Biochemist: Which surface of the target does the binder cover?

Structural biologist: The target is a response regulator receiver domain-containing protein from Solirubrobacter. The binder, a nanobody, covers one face of its C-terminal helix, the neighboring strand and an acidic loop. All structures and outcomes here are computed, not measured.

Biochemist: The target sequence is: MPELPSALVVDDDPVSLMLLSAWATGAGLKPATATDGLQAHRILLSGLKPAVIVTDIEMPKLDGHALIKRVRENVALSTIPVIVVSSQPPEDEHEADHWFGKGDSARVTSVLRAVAAAAG

The starting nanobody is: QVQLVESGGGLAKPGGSLRLSCVATGTISNINGAGWYRQAPGKDRELVAEILLLSVLFYADSVKGRFTISRDDAKNAVYLQMSDLKSEDTAVYYCNIASKSRRYGTIRIRLYWGQGTRVTVSS

Computed backbone of the complex, before any changes:
Amino acid sequence: MPELPSALVVDDDPVSLMLLSAWATGAGLKPATATDGLQAHRILLSGLKPAVIVTDIEMPKLDGHALIKRVRENVALSTIPVIVVSSQPPEDEHEADHWFGKGDSARVTSVLRAVAAAAG
Amino acid sequence: QVQLVESGGGLAKPGGSLRLSCVATGTISNINGAGWYRQAPGKDRELVAEILLLSVLFYADSVKGRFTISRDDAKNAVYLQMSDLKSEDTAVYYCNIASKSRRYGTIRIRLYWGQGTRVTVSS
Repeated sequence: MPELPSALVVDDDPVSLMLLSAWATGAGLKPATATDGLQAHRILLSGLKPAVIVTDIEMPKLDGHALIKRVRENVALSTIPVIVVSSQPPEDEHEADHWFGKGDSARVTSVLRAVAAAAG
Repeated sequence: QVQLVESGGGLAKPGGSLRLSCVATGTISNINGAGWYRQAPGKDRELVAEILLLSVLFYADSVKGRFTISRDDAKNAVYLQMSDLKSEDTAVYYCNIASKSRRYGTIRIRLYWGQGTRVTVSS
């Protein structure tokens, strides 16, 4: 019986996707992976209720900004914590709960562990 | 219009203590996260301490065990208790606060920065 809460991990770069997935697993989350915002959105609509979404911004088809907007506009999904991990700095206003750089692994992992603990 | 007012900086001796305060003025909905950054002369601004999602606390290695970040939601305030100060802690300290609001069913995070407070540690 799976007991681990899920993390939806979204990044079009395969190395980044692998690293984020490993961080989620190490934090006690079960990663579900997507390579762009459209695939991520389809996974959410299929009924996955992740404890957290970890997403890049620059992605093909549907970028991270657009993905977050769709998550926030859907009542069933709107409260899921969203963490951006991107090489782009944040603007003064955004829709993610936190915005981290690609080099911020310790900060990202700290949040993921707390999310896993709160969900378990 | 939200402004962050930092206070508590000043001159300290090595081994001394200071408490920095950062208070948000104006209308702010909820503090979603907060942090303290510092910039020494000739160096880049660096993260010192922060409060993240689910009240996770994070500290730079250089300040672990000496500095403590905290918040008081009723006062819209964030604090940095600095102990065992070293000359290397000399810098301008900036607070940052992320506020969370909901508008038209959309969650928005707005980042605010203070203007800085100077800390000088010298004998």

How are they numbered?

Structural biologist: Sequentially along each chain, with no antibody scheme. Mutations are always in the binder, and the residues they touch belong to the target. Each trial is compared with the incumbent, the best design so far.

Biochemist: What does V56A do? This CDR2 valine rests against the target's helix at S110.

Structural biologist: It is predicted to stabilize the complex and is carried forward. Alanine touches both S110 and V111, and the backbone of binder L57 gains a hydrogen bond to S110, although CDR3 loses some packing. The smaller side chain probably lets CDR2 settle closer to the helix.

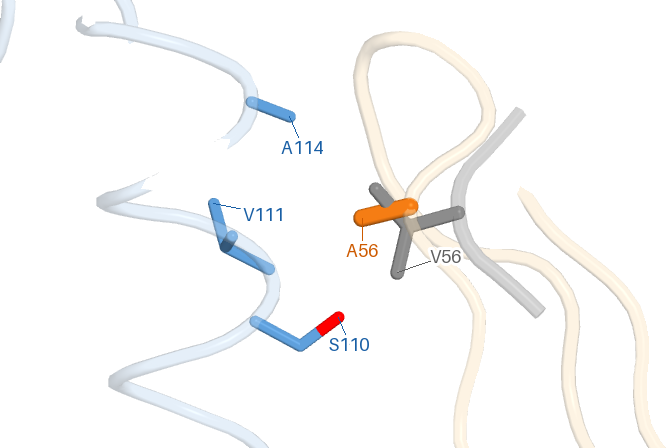
V56A beside target S110, V111 and A114, with the old side chain gray, the new one orange and target residues blue. In every panel, a dashed line is a polar contact in that particular model; a bond that most other predictions lack is treated as absent in the text.

Biochemist: And L57I+F58V? L57 makes that backbone bond, while F58 lies against A106 and R107.

Structural biologist: The pair ranks worse. I57 only grazes S110, and V58 keeps R107 but loses A106. Despite new contacts elsewhere, weakening either hold on the helix could explain it.

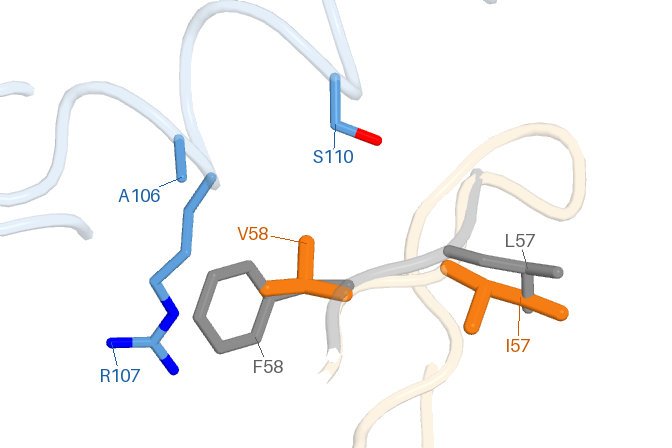
F58V and L57I near target A106, R107 and S110.

Biochemist: How about L53N+F58I+I107S? L53 touches P81, H98 and V111, with a backbone hydrogen bond to H98. F58 covers A106 and R107, and I107 in CDR3 meets R72.

Structural biologist: This design is far less likely to bind, by the model, which cannot place it reliably. Shrinking three hydrophobic side chains, and making two polar, plausibly sacrifices too much packing.

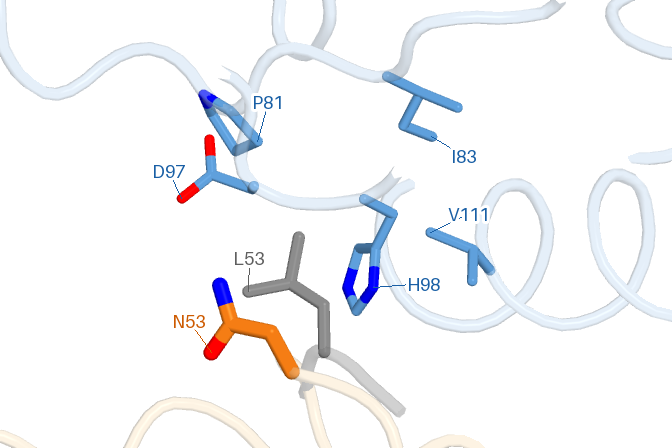
L53N with target P81, H98 and V111.

Biochemist: What about L52H+R108N? L52 sits against H98, F100 and V111. R108 touches E93 and forms a salt bridge with E95.

Structural biologist: It comes out far behind in the prediction, again with no dependable placement. Histidine may be too polar for that largely hydrophobic patch, and asparagine lacks a charge to pair with glutamate. Either could be responsible.

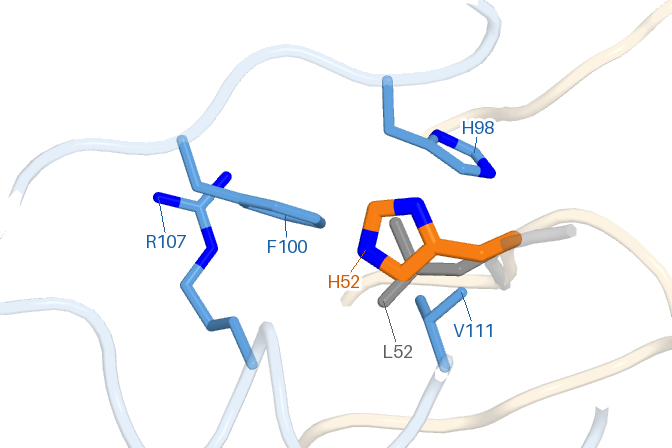
L52H with target H98, F100 and V111.

Biochemist: Take L52F+L53R+S55D. The two leucines share H98 and V111, while S55 has no lasting contact.

Structural biologist: Together they are predicted to destabilize the complex severely. F52 keeps the leucine's partners, but R53 retains only P81, losing the backbone bond to H98. D55 finds no steady partner, and A56 slips off S110. I suspect the charged arginine in a hydrophobic site, though it is not isolated here.

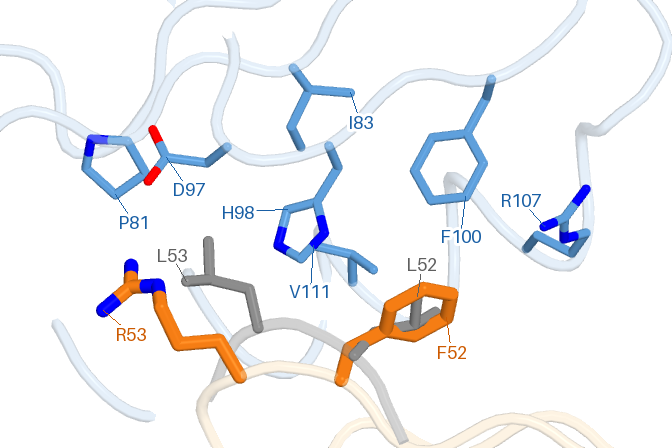
L53R and L52F near target P81, H98, F100 and V111.

Biochemist: Does F58Y change anything for the ring against A106 and R107?

Structural biologist: It is predicted to be harmless but no help, so the incumbent stays. Tyrosine keeps both contacts, suggesting that the ring does the work and the hydroxyl adds little.

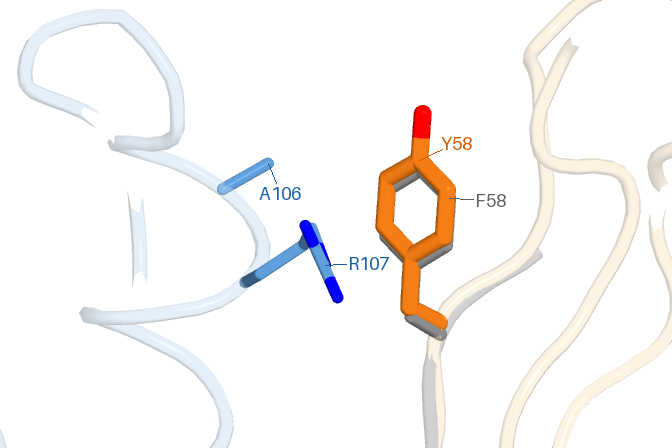
F58Y beside target A106 and R107.

Biochemist: And L53H+L54Y? L53 bridges P81, H98 and V111, and L54 rests on A114 and V115.

Structural biologist: That ranks much worse. H53 touches D97 and hydrogen-bonds to H98 but gives up P81 and V111. Y54 reaches A118 as well, while A56 loses S110. The added contacts apparently cannot replace the lost hydrophobic packing.

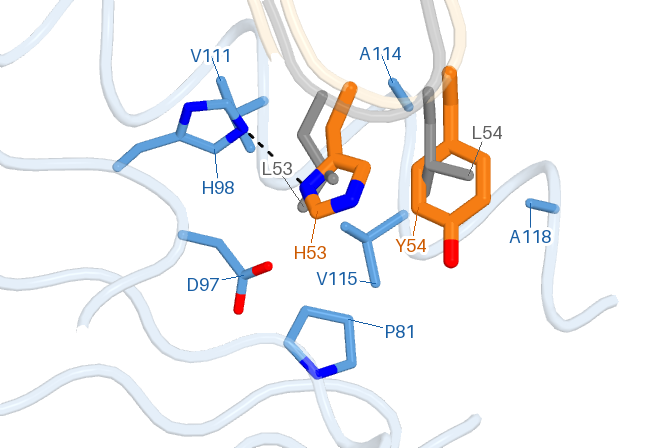
L53H and L54Y among target H98, V111, A114, V115 and A118.

Biochemist: What happens with A56H, where alanine touches S110 and V111?

Structural biologist: The mutation is predicted to be very harmful. Histidine hydrogen-bonds to S110 and reaches A114, but the V111 contact and L57's backbone bond disappear. With alanine ahead of valine and histidine far behind alanine, bulk here seems to hold CDR2 off the helix.

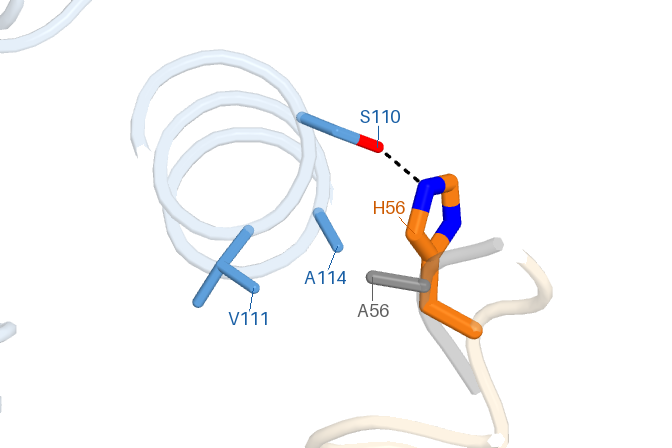
A56H against target S110, V111 and A114.

Biochemist: And L53H alone, replacing the leucine against P81, H98 and V111?

Structural biologist: It comes out behind in the prediction. Histidine keeps only its packing on H98, without the backbone bond, so the site appears to prefer a nonpolar side chain. The drop is smaller than with L53H+L54Y, implying that tyrosine added to the cost there.

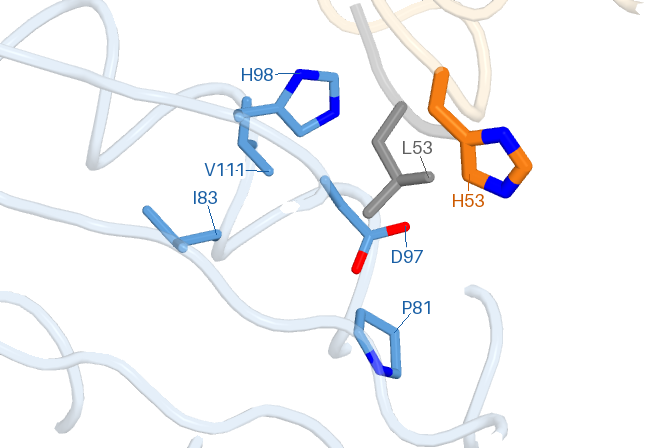
L53H with target P81, H98 and V111.

Biochemist: What of I107V+R108H+R110Y in CDR3? I107 touches R72, R108 engages E93 and E95, and R110 just brushes D92.

Structural biologist: By the model, this is less likely to bind. V107 keeps R72 and Y110 leans on E93, but H108 offers a hydrogen bond to E93 in place of the salt bridge to E95. Binder K100 also ends up near the like-charged R72. Poorer charge matching is a plausible cause.

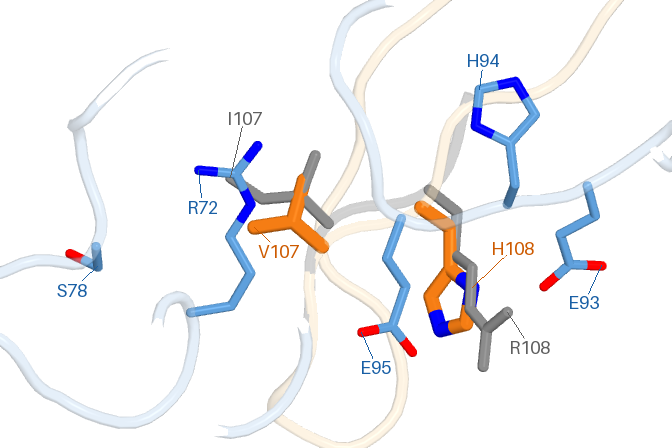
R108H and I107V near target R72, E93 and E95.

Biochemist: How does L52N+L54P fare? L52 covers H98, F100 and V111, and L54 covers A114 and V115.

Structural biologist: It is predicted to destabilize the complex greatly. N52 retains only H98, P54 has no persistent contact, and even the unchanged L53 loses its packing. The three residues seem to work as one hydrophobic unit, and proline may also distort their loop.

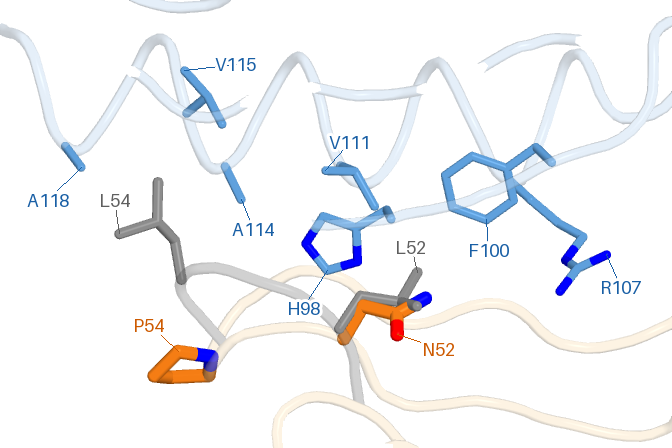
L52N and L54P facing target H98, F100, V111, A114 and V115.

Biochemist: Consider L53I+I107P. L53 has P81, H98 and V111 as partners, and I107 has R72.

Structural biologist: The pair comes out ahead in the prediction and becomes the incumbent. I53 keeps H98, V111 and the backbone bond, and touches D97 instead of P81. P107 only skims R72 and E95. Isoleucine preserves the nonpolar character and proline might stiffen CDR3, but the contacts do not reveal which helps.

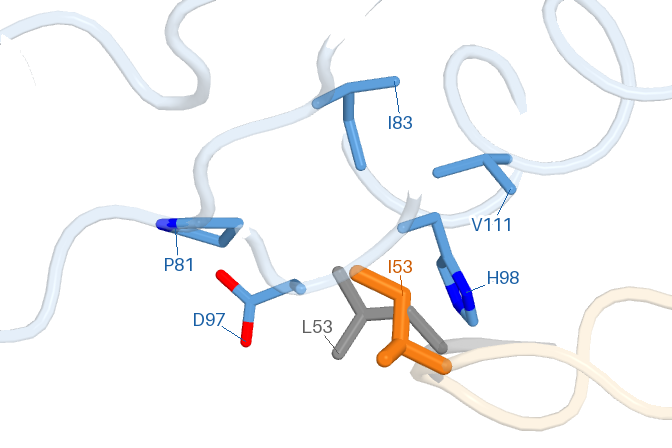
L53I with target P81, D97, H98 and V111.

Biochemist: And I53T+R108K? I53 meets D97, H98 and V111, while R108 now lies against E93 and H94.

Structural biologist: This one ranks far worse. T53 touches only H98 and loses the backbone bond, while K108 lies against E93 and E95. Since lysine keeps the charge, the smaller, more polar threonine is the likelier cause, though both changed together.

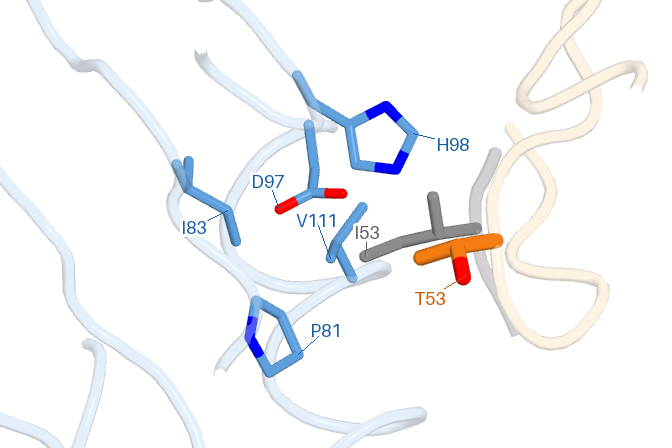
I53T with target D97, H98 and V111.

Biochemist: What about G33S+L52F+S55N? Neither G33 in CDR1 nor S55 holds a steady contact, and L52 touches H98, F100 and V111.

Structural biologist: The combination is predicted to be helpful, and all three are carried forward. F52 keeps those partners and adds R107, S33 grazes H98, and N55 still has no lasting partner. The larger ring may fill the patch better, though it cannot take sole credit. This also suggests that the earlier L52F+L53R+S55D suffered from its charged substitutions.

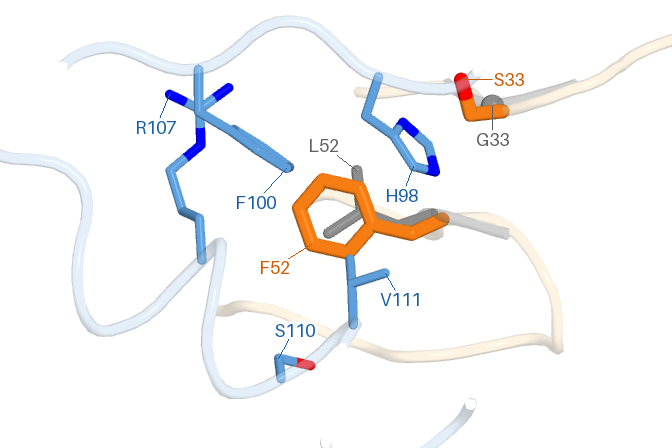
L52F and G33S near target H98, F100, R107 and V111.

Biochemist: And S29G+F58Y? S29 in CDR1 has no regular contact, and F58 still covers A106 and R107.

Structural biologist: It ranks about level, so the incumbent stands. G29 makes no steady contact either, and tyrosine again seems to do the same job as phenylalanine.

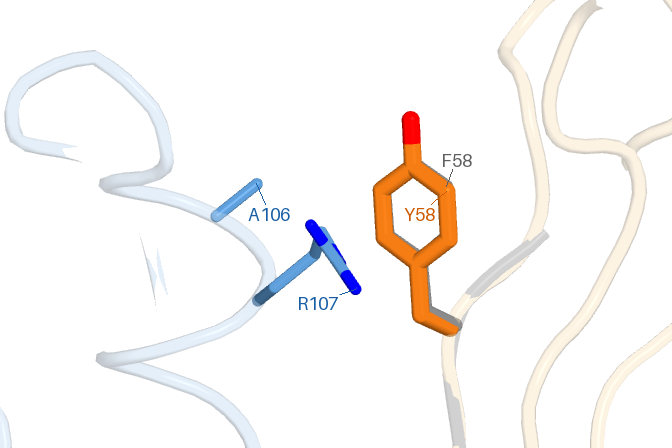
F58Y against target A106 and R107.

Biochemist: Which design is best overall?

Structural biologist: The one carrying G33S+L52F+L53I+S55N+V56A+I107P. It ranks far better than the start, with a confidently predicted interface.

Its sequence is: QVQLVESGGGLAKPGGSLRLSCVATGTISNINSAGWYRQAPGKDRELVAEIFILNALFYADSVKGRFTISRDDAKNAVYLQMSDLKSEDTAVYYCNIASKSRRYGTPRIRLYWGQGTRVTVSS

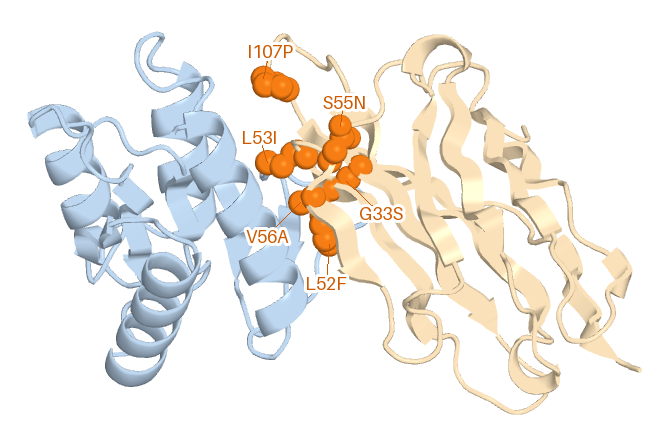
The final complex, with the target pale blue, the binder pale orange and side chains that differ from the start as orange spheres.

Biochemist: So what does this target want from a binder?

Structural biologist: The predictions favor a hydrophobic CDR2 spanning the strand and helix. That means phenylalanine or leucine at binder position 52 against H98, F100 and V111, isoleucine or leucine at 53 with its backbone bonded to H98, and leucine at 54 against A114 and V115. Position 56 does best small, which appears to let L57's backbone reach S110, and 58 suits an aromatic ring against A106 and R107.

Around that core, the modelled binder pairs E50 with target R107, and R103 and R108 with the acidic loop at E93 and E95. Its I109 and L111 make backbone hydrogen bonds to H94 and D92.

The predictions argue against polar or charged side chains at 52 and 53, proline or tyrosine at 54, bulk at 56, losing the ring at 58 and replacing R108. Of these warnings, only those against histidine at 53 and 56 rest on single mutations; the others are inferred from combinations.